Interviewer: The target is an archaeal PadR family transcriptional regulator: MLEEKRRGGMRFVILDILRDEELHGYGIAEKIEKIYGIEKPSSGLIYPILSKLKDEGLVEVCRRGDRDKKIYHITEKGLRYLEEHREELNDVKNILHNLGEFHRLGGHELMDTMHYLLKQMDEMSDEKKRRISEAIKEFTKKLRFIIDFSDINE

The starting minibinder has 63 residues: MKKKDLSHLRELFREVYDHALKKYLKLEEEKKYSGNKEEIEEEMKKAFRQIMEALLVLKILEQ

The predicted pose of the binder on its target:
Amino acid sequence: MLEEKRRGGMRFVILDILRDEELHGYGIAEKIEKIYGIEKPSSGLIYPILSKLKDEGLVEVCRRGDRDKKIYHITEKGLRYLEEHREELNDVKNILHNLGEFHRLGGHELMDTMHYLLKQMDEMSDEKKRRISEAIKEFTKKLRFIIDFSDINE
Amino acid sequence: MKKKDLSHLRELFREVYDHALKKYLKLEEEKKYSGNKEEIEEEMKKAFRQIMEALLVLKILEQ
């Protein structure tokens, strides 16, 4: 019970993918990226979850591929478990989808620019910082207006 | 009105945050000794994106 909560909702997404395909851990990460449009989850996140799913009998190794990679498939117990947690699965899918849409809107470029701004901060003059502050305020005002009022004829 | 239990989402994105932060800090240290700084910087940007994504989602999930 406590162990189940520590795994979080990624287990539901992994099971959902394995409903349709038999994959190794890297293939699962690639599928998540492709389906949801988000950055590929790290192997450090995926493989511990797969190991625990196997220990619980929700997935099993159905064969070994190249370089002795474990190929996983969902078990009948896993299918029942996923159905019992359909709401939790949908919660995760909705958030991942929205993150993917944010990235399509230019979220990656925005985050990269924020990273660059932070790394350059120590070298900036006060005047440059003031100009950046004005740009941020204008950007957030425009974005907020689009979110709140853009479907109005203007 | 029934409140939805979102602990599975908080746990997921806390774990994403932890892994991405560790990766970012490790890459920052490796950058000091590497001759391939461009590749390391690209990986740092990816890790930074994941840190920010996790923080944004965790903020949304605040009670």

Where do they meet?

Designer: Two binder helices lie across a mostly helical site. The target offers nonpolar Met10, Val92, Ile95, Leu99 and Met111, along with acidic Glu39, Asp91 and Asp112. Every structure and outcome here is computed, not measured.

Interviewer: What happens to predicted binding if the binder takes Lys3 to Gly, Leu6 to Asn and His8 to Val?

Designer: It weakens. His8 has a backbone hydrogen bond to target Gly9 and rests against target Phe12, Glu88 and Asp91. Valine keeps only Phe12 and Glu88. That may contribute, though the swaps aren't separated.

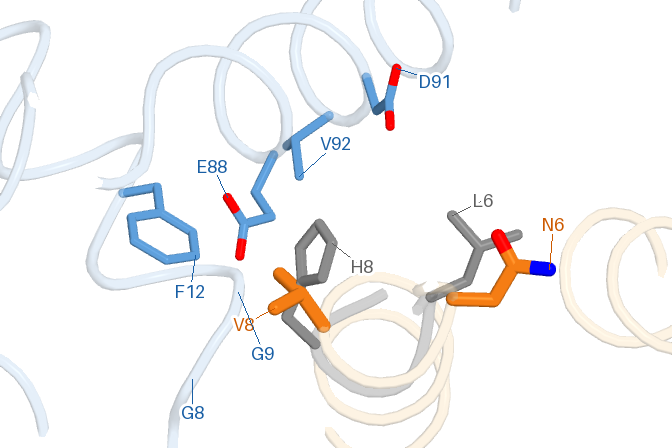
His8 to Val and Leu6 to Asn near target Gly9, Phe12 and Asp91, with old side chains gray, new ones orange and target residues blue. Each close-up shows one of several predicted models, with close polar atoms joined by dashes; the text follows the consensus of the predictions, so the two can differ.

Interviewer: Is it true that Lys4 to Pro, Leu12 to Lys and Phe48 to Val leave predicted binding unaffected?

Designer: No, it drops sharply, with no reliable placement of the binder. Lys4's salt bridge to target Asp91 becomes impossible, a charge replaces the leucine beside target Met10, and the ring against target His115 goes. Any of these could matter.

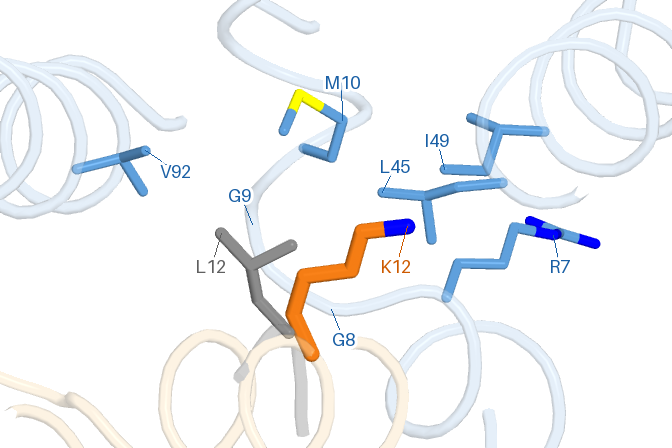
Leu12 to Lys, overlaid on the earlier pose, near target Gly9 and Met10.

Interviewer: Do His8 to Val and Glu11 to Ala reduce predicted affinity?

Designer: Yes, they reduce it. Alanine cannot make Glu11's side-chain hydrogen bond to the backbone of target Arg6, but the complex is too uncertain to read new contacts.

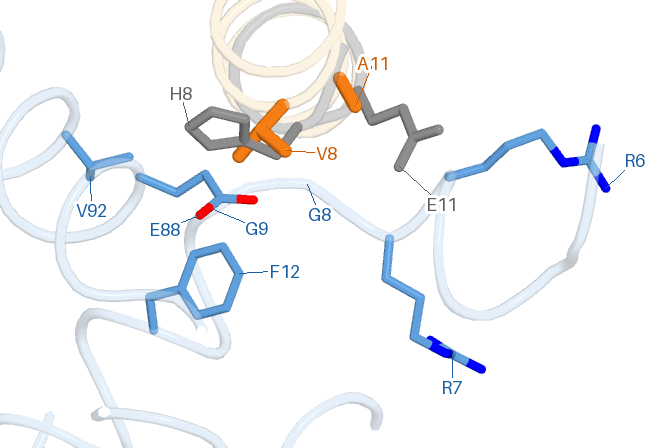
His8 to Val and Glu11 to Ala near target Arg6 and Gly9.

Interviewer: Do Glu11 to Gln and Phe48 to Arg weaken the modelled interaction?

Designer: No, it's essentially unaffected. Gln11 lies along target Arg6, Arg7 and Gly8. Arg48 hydrogen-bonds to target His115 while binder Tyr24 lets go of it, perhaps an even trade. The starting design remains the parent sequence.

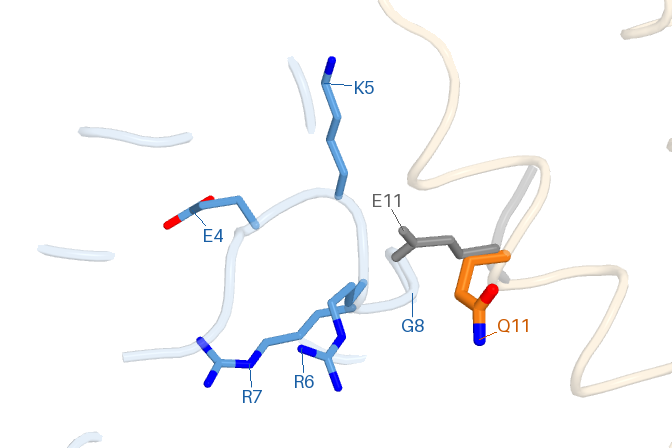
Glu11 to Gln beside target Arg6, Arg7 and Gly8.

Interviewer: Do Glu15 to Gln and His19 to Asp weaken predicted binding?

Designer: No, they strengthen it. Both old residues lean on target Leu45. Now Gln15 hydrogen-bonds to the backbone of target Arg7, and Asp19 to target Ser42. These exposed polar groups seem to reward hydrogen-bonding partners. This mutant becomes the parent sequence.

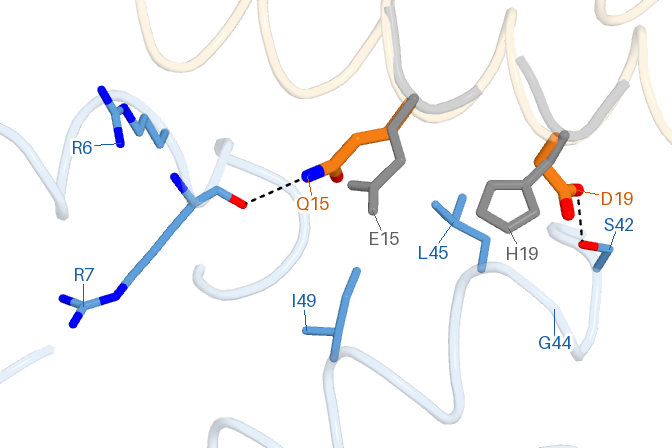
Glu15 to Gln and His19 to Asp near target Arg7, Ser42 and Leu45.

Interviewer: What does the model give for Leu12 to Met, Lys23 to Arg and Lys45 to Arg?

Designer: Binding is predicted to improve. Met12 keeps leucine's contacts with target Gly9, Met10 and Val92 and also reaches Leu96, plausibly because it is longer and more flexible. Arg23 newly touches target Ser42, while Arg45 stays by target Asp112. All three carry forward.

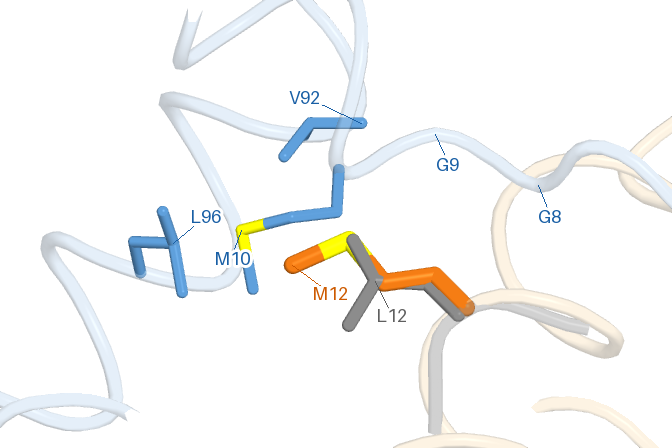
Leu12 to Met among target Met10, Val92 and Leu96.

Interviewer: Would Asp19 to His, Arg23 to Lys and Glu53 to Met leave predicted binding as it is?

Designer: No, it drops. The two reversions give up both contacts with target Ser42. Met53 keeps target Leu99 but loses Glu53's contact with target Met111 and hydrogen bond to His103. Either region could be responsible.

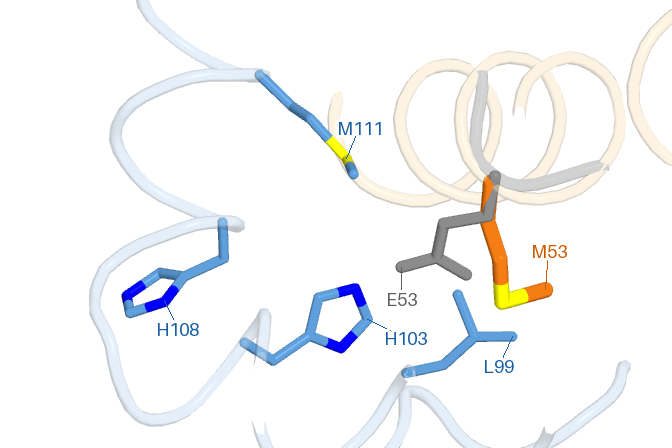
Glu53 to Met near target Leu99, His103 and Met111.

Interviewer: Do Val16 to Ile, Leu56 to Met and Ile60 to Met lower the computed affinity?

Designer: No, they raise it. Leu56 only grazes the target and Ile60 has no lasting contact, whereas Met56 reaches target Phe102 and Met60 reaches target Ile95. Ile16 stays marginal. The gain probably reflects broader nonpolar coverage. This is the new parent sequence.

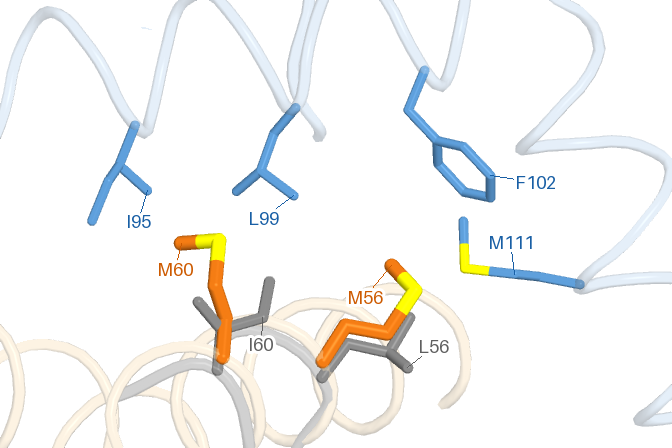
Leu56 to Met and Ile60 to Met near target Ile95 and Phe102.

Interviewer: Is the predicted interaction weaker with Met44 to Gln and Glu53 to Ser?

Designer: No, it's about the same. Binder position 44 is off the interface either way. Ser53 loses target Met111 but retains Leu99 and the hydrogen bond to His103, so a small polar residue apparently suffices.

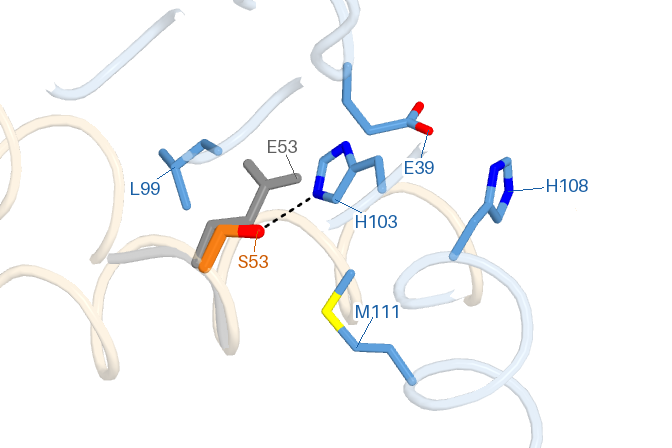
Glu53 to Ser near target Leu99 and His103.

Interviewer: Do Leu9 to Phe and Arg49 to Leu weaken binding in the model?

Designer: Yes, predicted binding falls steeply, and no dependable pose emerges. Leucine cannot replace Arg49's salt bridges to target Glu39 and Asp112. Phenylalanine might also crowd Leu9's place against target Val92 and Ile95.

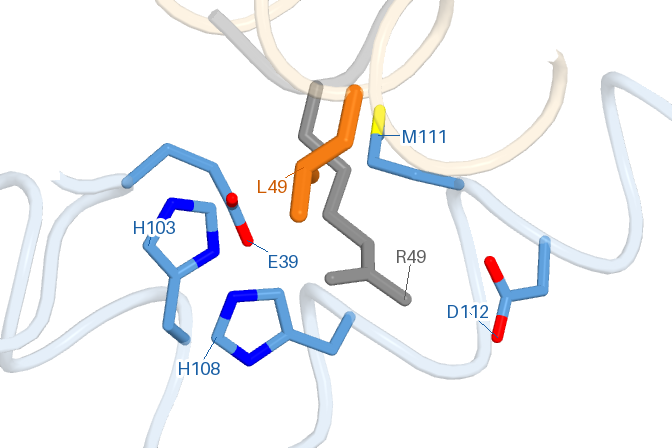
Arg49 to Leu near target Glu39 and Asp112.

Interviewer: What happens with Ser7 to Thr, Glu41 to Ile and Arg45 to Phe?

Designer: Predicted binding gets weaker. Thr7 still touches target Lys5, binder position 41 touches nothing, and Phe45 sits closer than arginine against target Asp112 and His115. The contacts don't explain the loss.

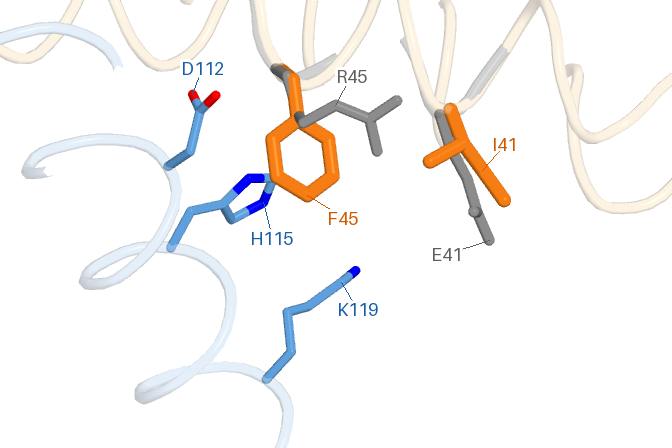
Arg45 to Phe and Glu41 to Ile, with target Asp112 and His115.

Interviewer: Is it true that His8 to Val, Tyr33 to Thr and Glu53 to Ser leave predicted binding unaffected?

Designer: Yes, essentially. Val8 gives up target Glu88 and Asp91 but meets target Gly8 and Phe12, and this time keeps the backbone bond to Gly9. Ser53 again holds target His103, and Thr33 makes no contact. So histidine isn't indispensable in this background.

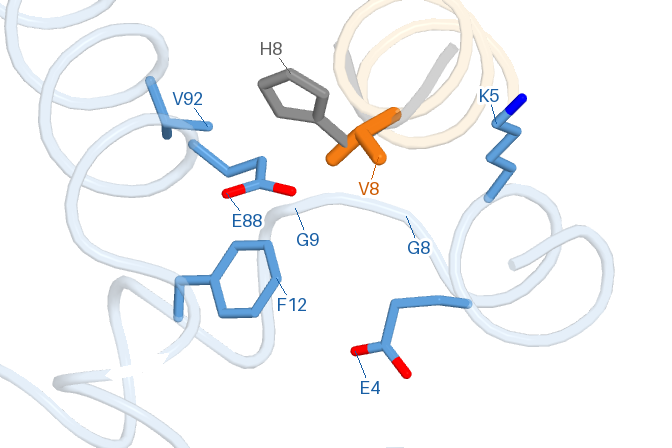
His8 to Val near target Gly8, Gly9 and Phe12.

Interviewer: Do Lys4 to Ile and Arg49 to Leu reduce the expected affinity?

Designer: Yes, greatly. Lys4's salt bridges to target Glu87 and Asp91 vanish, as do Arg49's to target Glu39 and Asp112. Leu49 still contacts target His108 and Met111, which suggests packing cannot substitute for charge pairing, though the two losses can't be separated.

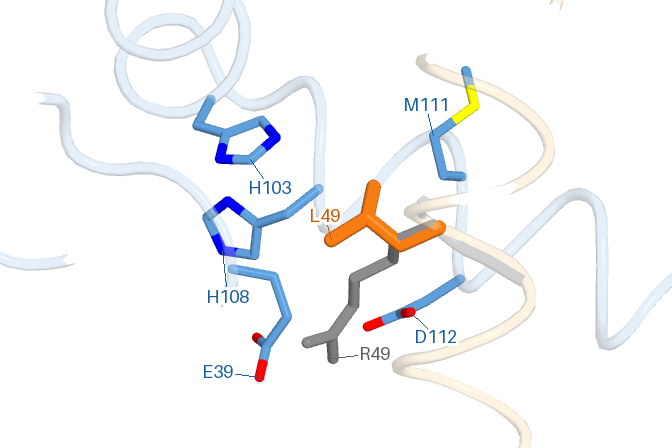
Arg49 to Leu among target Glu39, His108, Met111 and Asp112.

Interviewer: Do Leu6 to Glu, Glu41 to Arg and Glu53 to Asp weaken the predicted interaction?

Designer: No, it hardly changes. The first two positions contribute little contact before or after. The shorter Asp53 loses target Met111 but, like serine, preserves the hydrogen bond to His103.

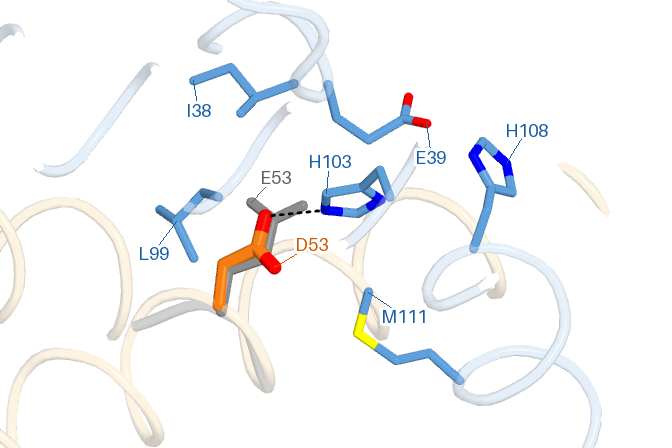
Glu53 to Asp near target Leu99 and His103.

Interviewer: Do Gln15 to Tyr, Phe48 to Leu and Glu53 to Tyr weaken predicted binding?

Designer: Yes, severely. Tyr15 leaves the backbone of target Arg6, Gln15's partner in the parent sequence, for that of target Gly44 and Leu45. Leu48 still touches target His115, but binder Tyr24 loses its hydrogen bond there. Tyr53 adds target Phe102 and still bonds to His103, so that bond is no guarantee. Bulk may be straining the fit, but the contacts leave the cause unclear.

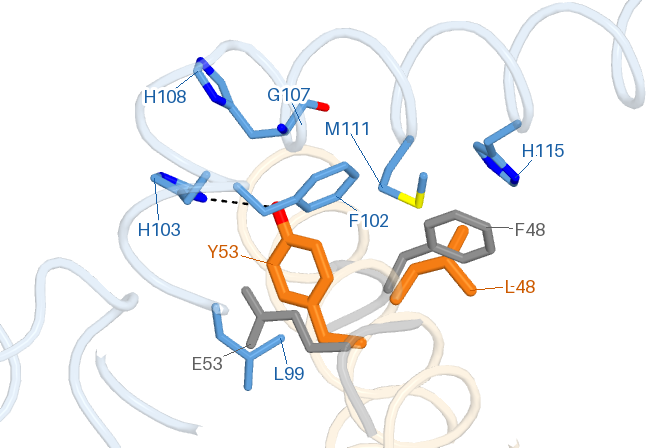
Glu53 to Tyr and Phe48 to Leu near target Phe102, His103 and His115.

Interviewer: What if we go with Leu9 to Asp, Arg49 to Tyr and Glu53 to Val?

Designer: Predicted binding gets much weaker. Asp9 loses target Val92 and puts a negative charge beside target Asp91, where it is likely repelled. Tyr49 packs widely but forms neither of arginine's salt bridges, and Val53 cannot hydrogen-bond to target His103.

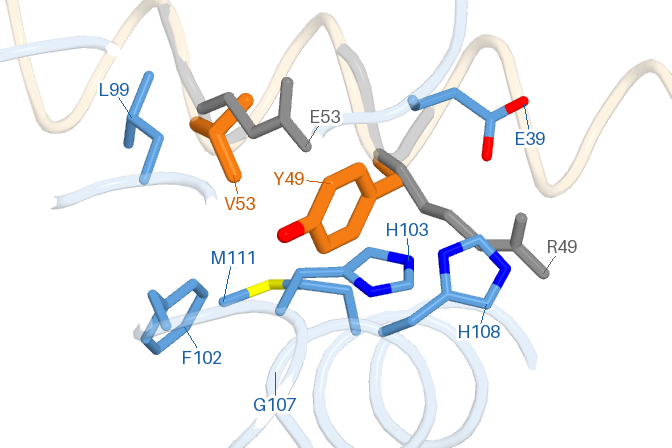
Arg49 to Tyr and Glu53 to Val near target Glu39, Phe102 and His103.

Interviewer: Would predicted binding be unaffected by His8 to Tyr, Met12 to Ser and Arg45 to Lys?

Designer: No, it drops. Tyr8 preserves histidine's contacts, and Lys45 stays by target Asp112. Ser12 hydrogen-bonds to the backbone of target Gly9 but abandons target Met10, Val92 and Leu96. That lost nonpolar packing is the likeliest cause.

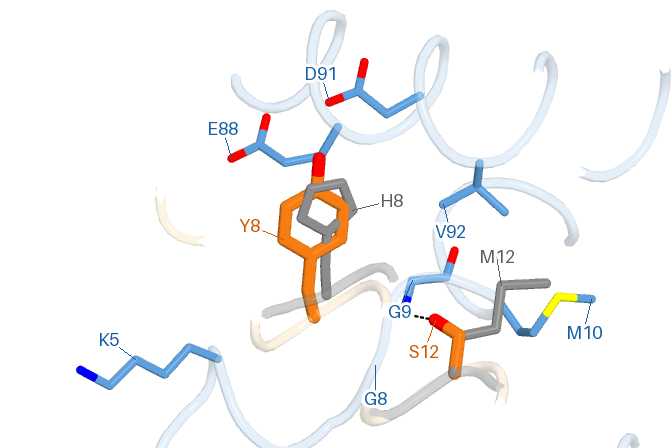
His8 to Tyr and Met12 to Ser near target Gly9, Met10 and Val92.

Interviewer: Do Lys4 to His, Lys46 to His and Met52 to Lys reduce predicted affinity?

Designer: Yes, they reduce it. His4 loses the salt bridges to target Glu87 and Asp91, and Lys52 sets a charge against nonpolar target Met111. His46 gains a hydrogen bond to target Glu39, apparently too little to compensate.

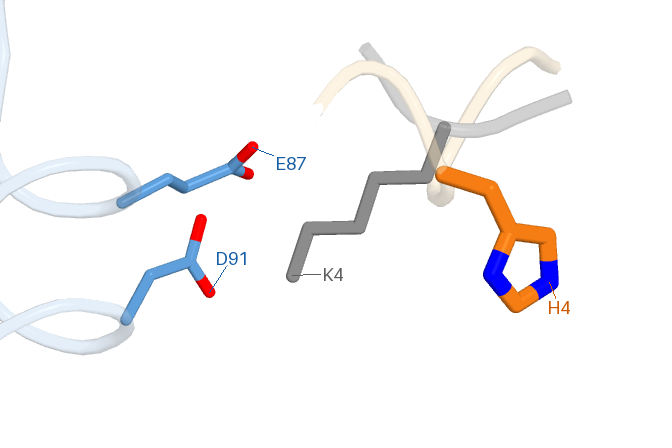
Lys4 to His near target Glu87 and Asp91.

Interviewer: Which design comes out best overall?

Designer: The parent sequence carrying Met12, Gln15, Ile16, Asp19, Arg23, Arg45, Met56 and Met60. It is predicted to bind far better than the start, with a confidently modelled interface: MKKKDLSHLREMFRQIYDDALKRYLKLEEEKKYSGNKEEIEEEMRKAFRQIMEALMVLKMLEQ

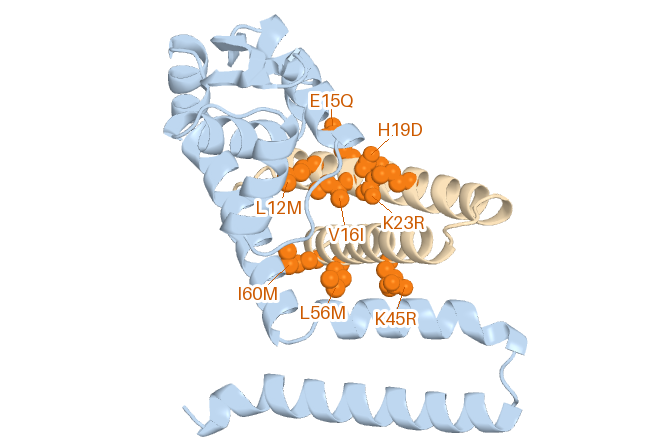
The final complex, target pale blue and binder pale orange, with side chains changed from the start as orange spheres.

Interviewer: What does this target want from a binder?

Designer: The predictions favor a nonpolar core: binder Leu9, Met12, Phe13, Met52, Met56, Val57 and Met60 covering target Met10, Val92, Ile95, Leu96, Leu99, Phe102 and Met111. They favor positive charge at binder positions 4 and 49, facing the target's acidic pairs. Every mutant replacing either fares worse, though always alongside other swaps.

At the edges, they favor binder Gln15 and Asp19 hydrogen-bonding to the target's backbone and Ser42, and a modest polar residue at binder position 53, whether glutamate, aspartate or serine, for target His103. They argue against charged or small polar residues in the core, nonpolar replacements for the salt bridges, and large rings added merely to gain contact.